Engineer: Our target is bacterial phosphoheptose isomerase, an enzyme that helps make the heptose sugars of the bacterial outer envelope. The binder is a 93-residue minibinder. Here are the two starting sequences.

Target: MDYTKEIEIYFDRLKSTIDLIDKEALNTLMNVMDCARKRGSHIFVMGNGGSSATASHYVCDFNKGVSLNQEKKFRLICLNDNIPSLMAYANDLSFEDIFVGQLKNFLQKDDVILGISGSGNSKNVLKAIEYANEHGGITVGLTGYDGGKLRKMVHYSVHVPINDMQITEDLHMVLDHCMMKILCTHNSCC

Starting binder: GKALERRTEELIKQAIAVMKRVSDPDMDKLRAQAEAVLAAGKFNLETTYEIIPIVADAIEVVLSNLELGRQFIAIEVELYKTAQRMEREERAQ

The predicted pose of the binder on its target:
């Protein structure tokens, strides 16, 4: 089977979407994160499905990758990484509570909460962001599509403007690596 | 403003014109949806976001046709640029 035309369409959409990302919004996010590092605040990250892997990957890239040779280190925590906790909240309360339940143990004023949702309408992410907004957190949303409710609720947003879940997820990982690479050049790491 | 709403109207008309070049029942449904959006006569931010998924679905119908696929991608990109500009204007108010 010859898939070459379909591959070209996928890459054409991907390339076009990259050009639509608001670089000023990304620059702002990088500064919000770096200020949290300097302040000693936690950065909580979370998402569903593939975005749970993205959230976990962010932890590696910032806590180790950017921070390895820094006195003030990034303190990212992925709320997807403790599977027993996820299962306990989902089983005993609801799937909507799997992130907010954990924030109630850990969130302090001025911590950053970064929700990853392609649709922008993932109820468990929204519930966590709502809680953070009510308790002095600094909220961030990574979205696709029209950005959904998440884009409108957060203090800071990076929107991947595309109606395609795979390209949305691709670019959320591109954002991670873009930020890591640039911060590394300023922090003498990687 | 009115210039951005006119741009949305133009892009909907362009999408419909490209859709008419496709002989496919799924495209016929998408074209009918786009025509209904055009006929409603409102070309605000909500309308701009309403038409985007219709154009995105049209790309899926013509994945093996590079010329038509690229035309829909161009329209999709311009719709998102228009929406971004509308959003900036609404925040400035």

How does the starting design sit?

Analyst: Helices 3 and 4 of the binder do most of the touching. They lie against a target helix running from Lys5 to Leu20, and against loops around Tyr145, Asp146 and Pro161 to Asp164. In the middle, binder residues Ile59, Leu63, Leu66 and Ile73 cover target Ile9 and the side chain of target Arg13. Around them are charge pairs: binder Glu60 and Glu76 with target Arg13, binder Arg70 with target Glu8 and Asp12, and binder Glu87 with target Arg151. Binder Tyr49 and Tyr80 reach the loops. One blemish is that binder Glu60 also lies close to target Asp164, which has the same charge. All of this, including every statement about binding that follows, comes from structure prediction and not from a bench experiment.

Engineer: The first step concerns Tyr49 on helix 3. What happens to affinity for the target when valine takes the place of Tyr49?

Analyst: Predicted affinity falls, so the starting design remains the incumbent. Tyr49 rests on target Asp146 and hydrogen-bonds to target Arg151. Val49 has no steady contact with the target, and the hydrogen bond from binder Tyr80 to the backbone of target Tyr145 goes too. Valine is probably too small, and has no polar group to offer the arginine.

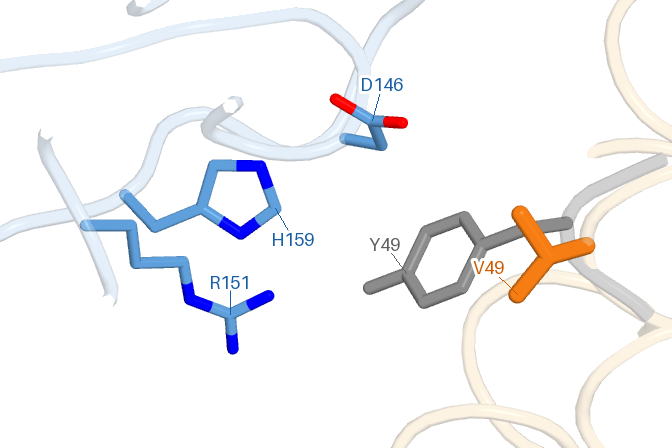
Valine in place of Tyr49, with the old side chain gray, the new one orange and target residues Asp146, Arg151 and His159 blue. In every panel, a dashed line is a polar contact in that particular model; the text follows the consensus of the predictions, so the two can differ.

Engineer: Next is Ile73, in the middle of helix 4. Does tryptophan in place of Ile73 favour binding or disfavour it?

Analyst: It disfavours binding, by the prediction, and the incumbent stays. Ile73 nestles against target Ile9 and Arg13. The model can't place Trp73 with any confidence, so there are no new contacts to read. Tryptophan's bulk may simply be too much for a spot that isoleucine fills.

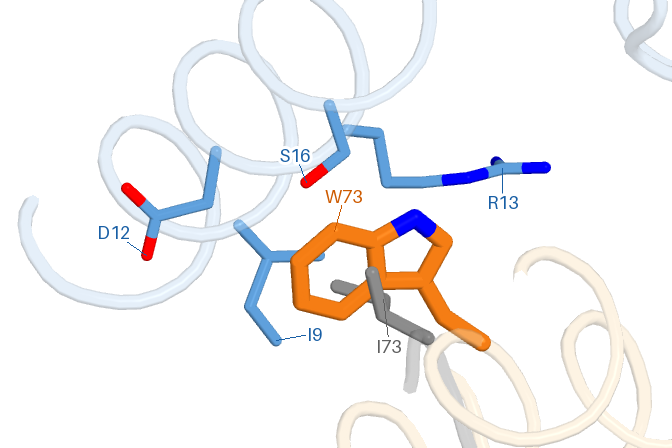
Tryptophan in place of Ile73, near target residues Ile9, Asp12, Arg13 and Ser16.

Engineer: Further along helix 4 is Tyr80. Could you advise me whether tryptophan in place of Tyr80 weakens or strengthens the grip on the target?

Analyst: It strengthens it greatly, according to the model, and Trp80 joins the incumbent. Tyr80 touches target Pro161 and Ile162 and hydrogen-bonds to the backbone of target Tyr145. Trp80 keeps the proline and isoleucine, adds target Leu20, Tyr145 and His159, and hydrogen-bonds to the backbone of Pro161 instead. Binder Val77 loses its contact with Leu20. The likely gain is a larger aromatic surface against a mostly nonpolar patch.

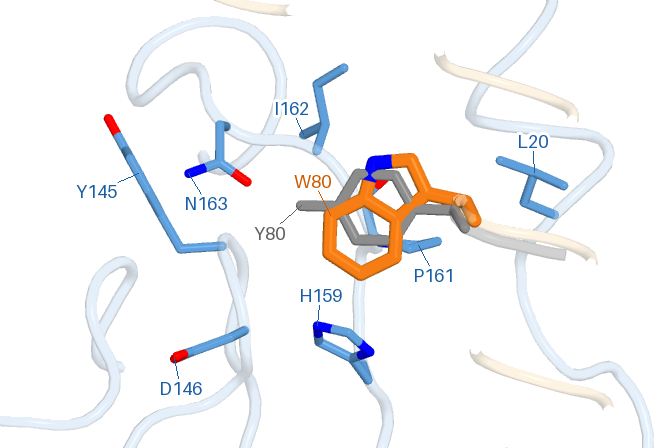
Tryptophan in place of Tyr80, among target residues Leu20, Tyr145, Asp146, His159, Pro161, Ile162 and Asn163.

Engineer: Back on helix 3, at a small residue near the target's loop. Rate valine in place of Ala56: helps, hurts, or neutral?

Analyst: Hurts, in the prediction, and the incumbent is unchanged. Ala56 only grazes target Arg13 and Asn163, and Val56 does no more. What disappears is the salt bridge between binder Glu60 and target Arg13. The extra bulk may disturb that neighbour, though the contacts don't show how.

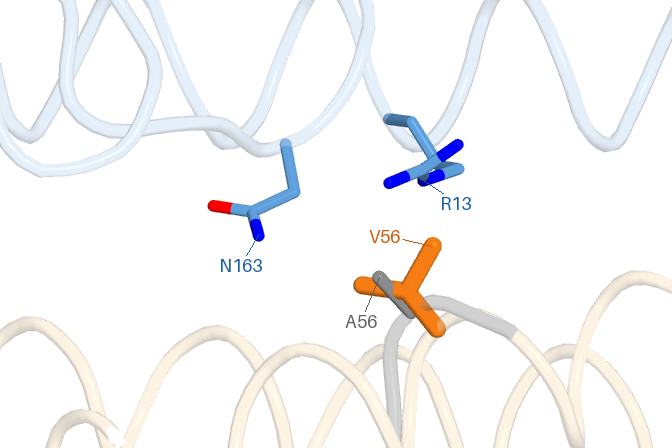
Valine in place of Ala56, beside target residues Arg13 and Asn163.

Engineer: Now the far end of the helix 4 contact. What happens to affinity when methionine replaces Glu87?

Analyst: Predicted affinity holds about steady, and the incumbent stays. Glu87 forms a salt bridge with target Arg151. Met87 gives up the charge but lies against the same arginine. Contact with the arginine's long side chain may make up for the lost charge pair.

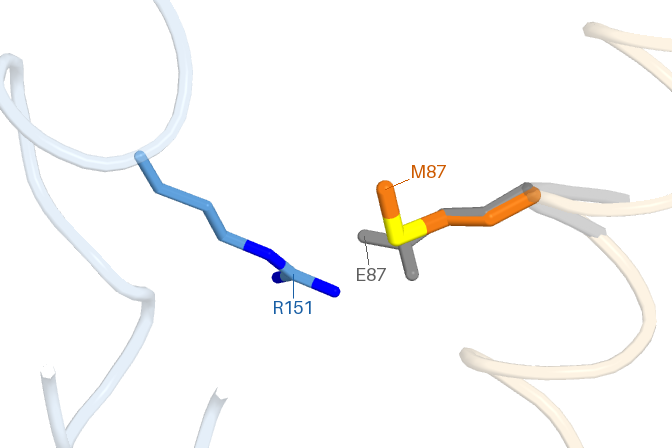
Methionine in place of Glu87, beside target residue Arg151.

Engineer: This step has two edits: asparagine in place of Ser64, in the loop before helix 4, and serine in place of Gly69, on helix 4. Do they favour binding or disfavour it?

Analyst: Together they favour it, the model predicts, and both join Trp80 in the incumbent. Residue 64 brushes target Lys5 before and after. Gly69 only skims target Ile9, while Ser69 settles against it. That added contact may contribute, but the step can't say which edit matters.

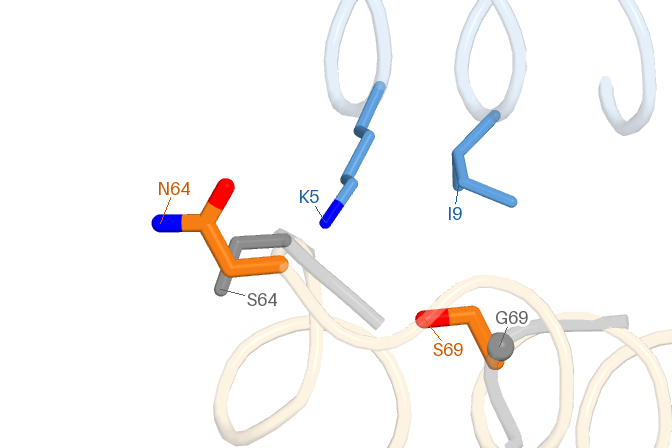
Asparagine in place of Ser64 and serine in place of Gly69, near target residues Lys5 and Ile9.

Engineer: Another pair: glutamate in place of Lys20 on helix 1, and alanine in place of Leu63 in the loop. Do they weaken or strengthen the grip?

Analyst: Neither; the modelled grip is essentially unchanged, and so is the incumbent. Residue 20 has no steady target contact in either form. Leu63 covers target Ile9, whereas Ala63 just skims Lys5, Glu6 and Ile9. The leucine's contact may be worth little, though an offsetting effect from the other edit can't be excluded.

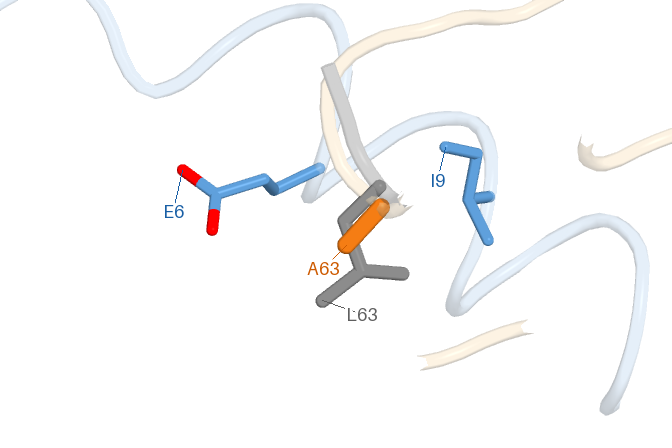
Alanine in place of Leu63, near target residues Glu6 and Ile9.

Engineer: Rate two tryptophans on helix 3, one in place of Tyr49 and one in place of Ile59: helps, hurts, or neutral?

Analyst: Hurts badly, by the prediction, and the incumbent stands. Trp49 still touches target Asp146 but loses the hydrogen bond to Arg151. Trp59 touches Arg13, as Ile59 does, and adds Ile9. Meanwhile binder Leu63 and Ile73 both lose Ile9, and Glu60 loses its salt bridge with Arg13. Val77 gains Leu20. The added bulk probably displaces more good contacts than it brings, with the blame unassigned between the two.

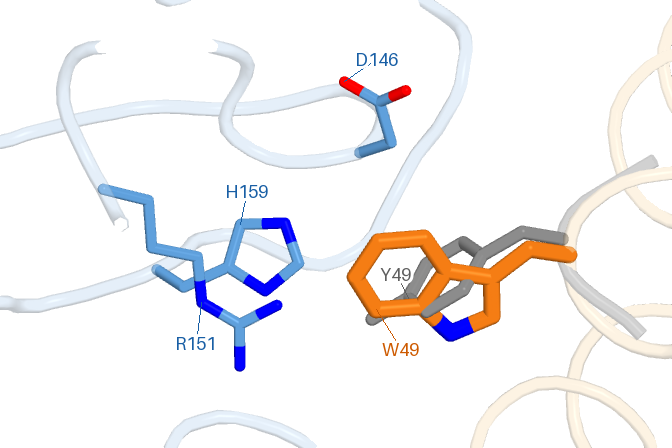
Tryptophan in place of Tyr49, near target residues Asp146, Arg151 and His159.

Engineer: What happens to affinity when valine replaces Thr47, on helix 3, and alanine replaces Leu63?

Analyst: Affinity is predicted to stay about level, and the incumbent is kept. Residue 47 has no steady target contact before or after. Leu63 again gives up its place on target Ile9 for Ala63's light touches on Lys5, Glu6 and Ile9. This is a second pairing in which the smaller side chain comes at no clear cost.

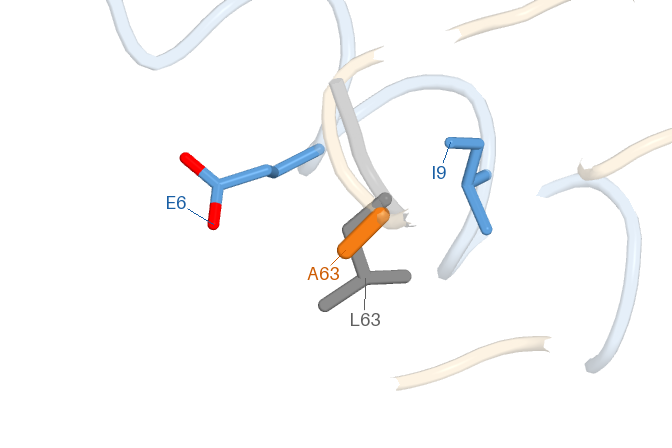
Alanine in place of Leu63, shown with target residues Glu6 and Ile9.

Engineer: Two edits on helix 4: histidine in place of Arg70, and glutamine in place of Ile73. Do they favour binding or disfavour it?

Analyst: Neither, it seems from the model, and the incumbent doesn't change. Arg70 has salt bridges to target Glu8 and Asp12; His70 keeps only a hydrogen bond to Asp12. Gln73 still covers Ile9 and Arg13, also touches Asp12, and hydrogen-bonds to Ser16 and to the backbone of Asp12. Against that, binder Leu63 loses Ile9, and Leu66 loses Lys5 and Ile9. New polar contacts may balance the losses.

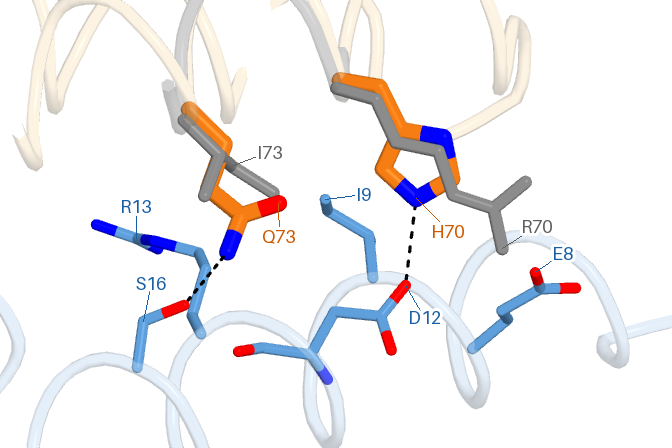
Glutamine in place of Ile73 and histidine in place of Arg70, near target residues Glu8, Ile9, Asp12, Arg13 and Ser16.

Engineer: Could you tell me whether isoleucine in place of Leu63, together with lysine in place of Glu76 on helix 4, weakens or strengthens the grip?

Analyst: It weakens it severely, in the prediction, and the incumbent holds. Leu63 sits on target Ile9, and Glu76 forms a salt bridge with target Arg13. Neither new side chain can be placed confidently. Lysine would bring positive charge towards an arginine, which is a plausible cause, but the pair isn't separated.

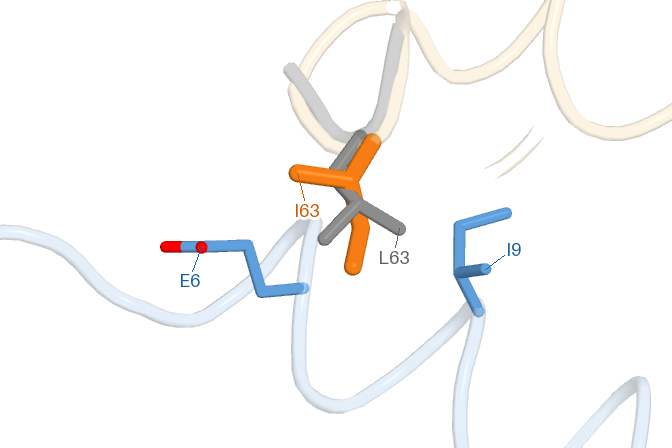
Isoleucine in place of Leu63, laid onto the earlier design's pose, near target residues Glu6 and Ile9.

Engineer: Rate aspartate in place of Ile73 with lysine in place of Trp80: helps, hurts, or neutral?

Analyst: Hurts badly, the model expects, so the incumbent remains. Ile73 covers target Ile9 and Arg13, and Trp80 spans Leu20, Tyr145, His159, Pro161 and Ile162. Neither replacement has a trustworthy position. Two charged groups probably suit these largely nonpolar contacts poorly, though the share of each is unknown.

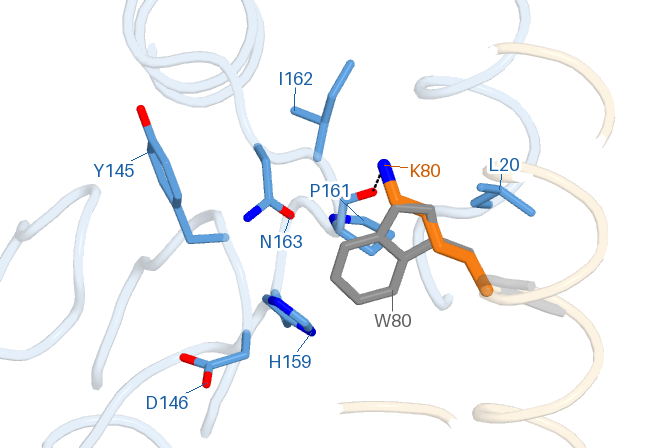
Lysine in place of Trp80, among target residues Leu20, Tyr145, Asp146, His159, Pro161, Ile162 and Asn163.

Engineer: What happens to affinity when tyrosine replaces both Leu63 and Ile73?

Analyst: Predicted affinity falls steeply, and the incumbent stays. Tyr63 touches target Glu6 instead of Ile9. Tyr73 keeps Arg13 and gains contact and a hydrogen bond with Asp12, but it too leaves Ile9. Binder Val77 picks up Leu20. Losing cover over Ile9 from both positions is a likely reason.

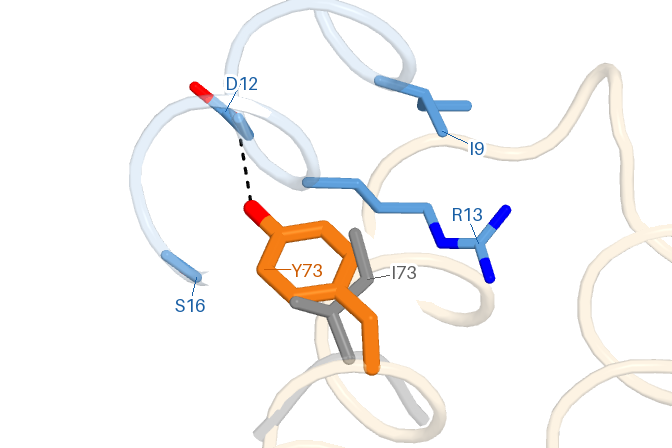
Tyrosine in place of Ile73, near target residues Ile9, Asp12, Arg13 and Ser16.

Engineer: Does valine in place of Trp80, with histidine in place of Gln84 one turn further along helix 4, favour binding or disfavour it?

Analyst: It strongly disfavours it, by the prediction, and the incumbent is retained. Val80 reaches only target Leu20 and Pro161, without tryptophan's other contacts or its hydrogen bond. Gln84 hydrogen-bonds to the backbone of Leu20; His84 rests on Pro161 instead. The lost aromatic surface probably matters, but the histidine may add to the harm.

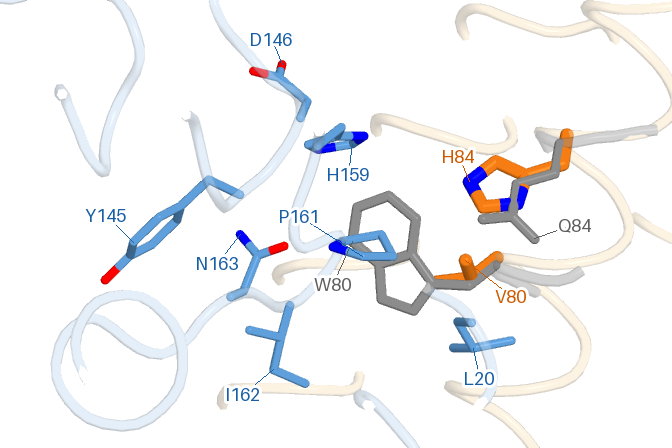
Valine in place of Trp80 and histidine in place of Gln84, among target residues Leu20, Tyr145, Asp146, His159, Pro161, Ile162 and Asn163.

Engineer: And proline in place of Val77, with tyrosine in place of Trp80, both on helix 4: do they weaken or strengthen the grip?

Analyst: They weaken it greatly, the model says, and the incumbent stays. Pro77 sits more firmly on target Ser16 and Leu20 than Val77 does. Tyr80 keeps Pro161 and Ile162 and hydrogen-bonds to the backbone of Tyr145, but loses Leu20 and His159. Binder Leu66 also loses Lys5. Proline tends to disrupt helices, which may outweigh its contacts.

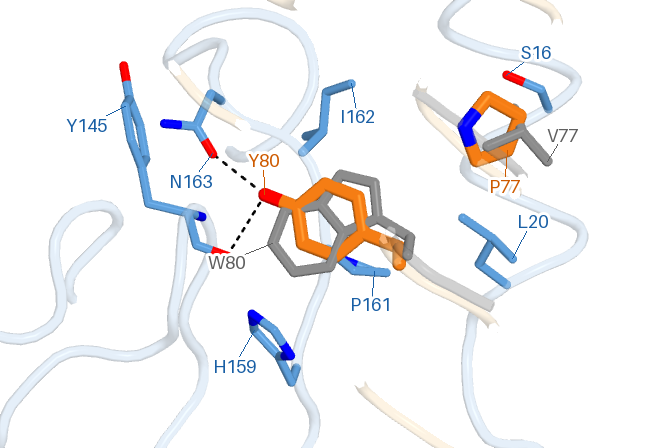
Tyrosine in place of Trp80 and proline in place of Val77, near target residues Ser16, Leu20, Tyr145, His159, Pro161, Ile162 and Asn163.

Engineer: Rate tyrosine in place of Trp80 by itself: helps, hurts, or neutral?

Analyst: Hurts, in the prediction, though less than with Pro77 alongside, and the incumbent stays. Tyr80 hydrogen-bonds to Asn163 and to the backbones of Tyr145, Ile162 and Asn163, and still covers Pro161 and Ile162. Binder Ile52 gains Asn163, and Val77 gains Leu20. Even so, those extra polar contacts don't appear to repay the lost aromatic surface.

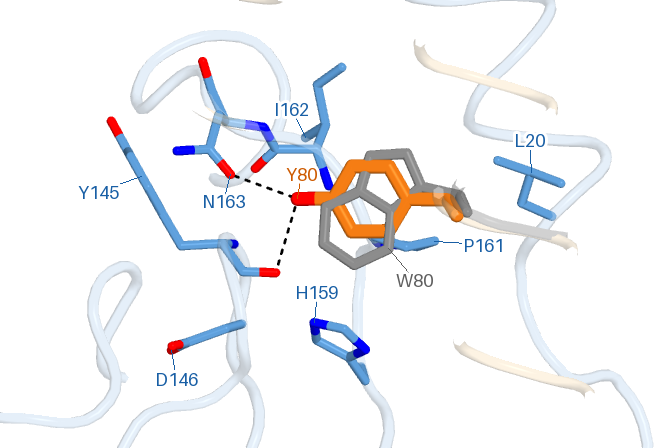
Tyrosine in place of Trp80, among target residues Leu20, Tyr145, Asp146, His159, Pro161, Ile162 and Asn163.

Engineer: What happens to affinity when alanine replaces Leu63 and glycine replaces Ser69?

Analyst: Predicted affinity rises, and both edits enter the incumbent, returning position 69 to its starting residue. Ala63 skims target Lys5, Glu6 and Ile9 where Leu63 sat on Ile9, and Gly69 skims Ile9 where Ser69 rested on it. Contacts shrink at both positions, so they don't explain the gain.

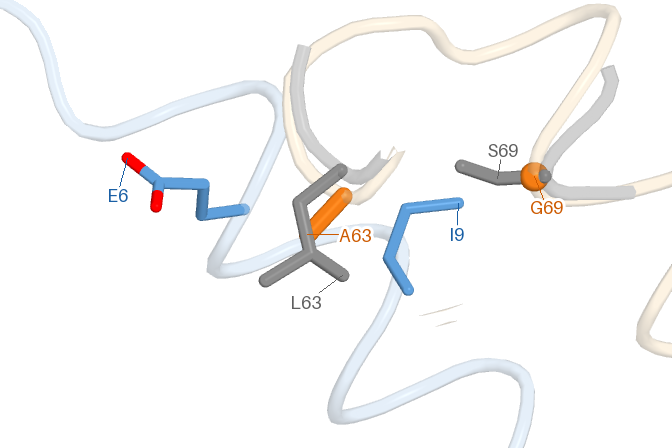
Alanine in place of Leu63 and glycine in place of Ser69, near target residues Glu6 and Ile9.

Engineer: So which design is the overall best, and how does it differ from the start?

Analyst: It is this incumbent, predicted to bind far better than the starting design. It carries three changes: alanine for Leu63, asparagine for Ser64 and tryptophan for Tyr80.

Final binder: GKALERRTEELIKQAIAVMKRVSDPDMDKLRAQAEAVLAAGKFNLETTYEIIPIVADAIEVVANNLELGRQFIAIEVELWKTAQRMEREERAQ

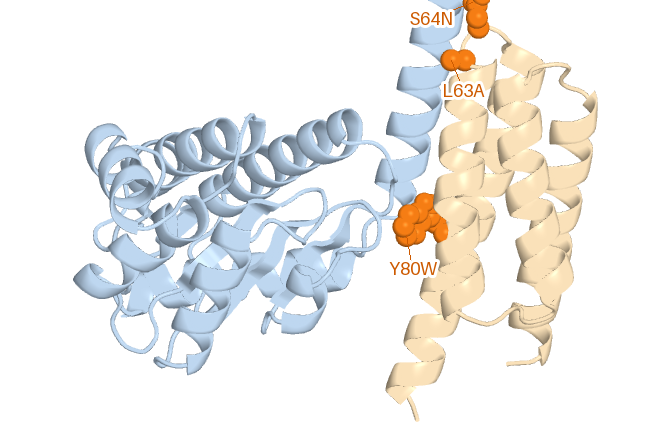
The whole final complex, with the target pale blue, the binder pale orange, and the side chains that differ from the start as orange spheres.

Engineer: What does this target want from a binder?

Analyst: The predictions favor a broad aromatic at position 80, against target Leu20, Tyr145, His159, Pro161 and Ile162. Tryptophan beats tyrosine there in both directions of the swap, while valine and lysine fare badly in paired edits. At 49, they favor tyrosine, which combines contact with Asp146 and a hydrogen bond to Arg151; valine loses both, and tryptophan, tested only alongside another edit, loses the hydrogen bond.

At 73, a medium-sized side chain that covers Ile9 and Arg13 looks best. Isoleucine does this, and glutamine is tolerated when paired with His70. Tryptophan does worse, and tyrosine and aspartate appear only in pairs that do much worse.

Around target Arg13, keeping negative charge at 60 and 76 seems prudent, though neither has been tested alone. Positive or polar character at 70 suits Glu8 and Asp12. At 87, either glutamate or methionine serves beside Arg151.

Position 63 can be small: alanine is never costly in its three pairings. The benefits seen with changes at 64 and 69 remain unassigned. What to avoid is extra bulk at 56, proline within helix 4, and charge or lost aromatic surface at 80.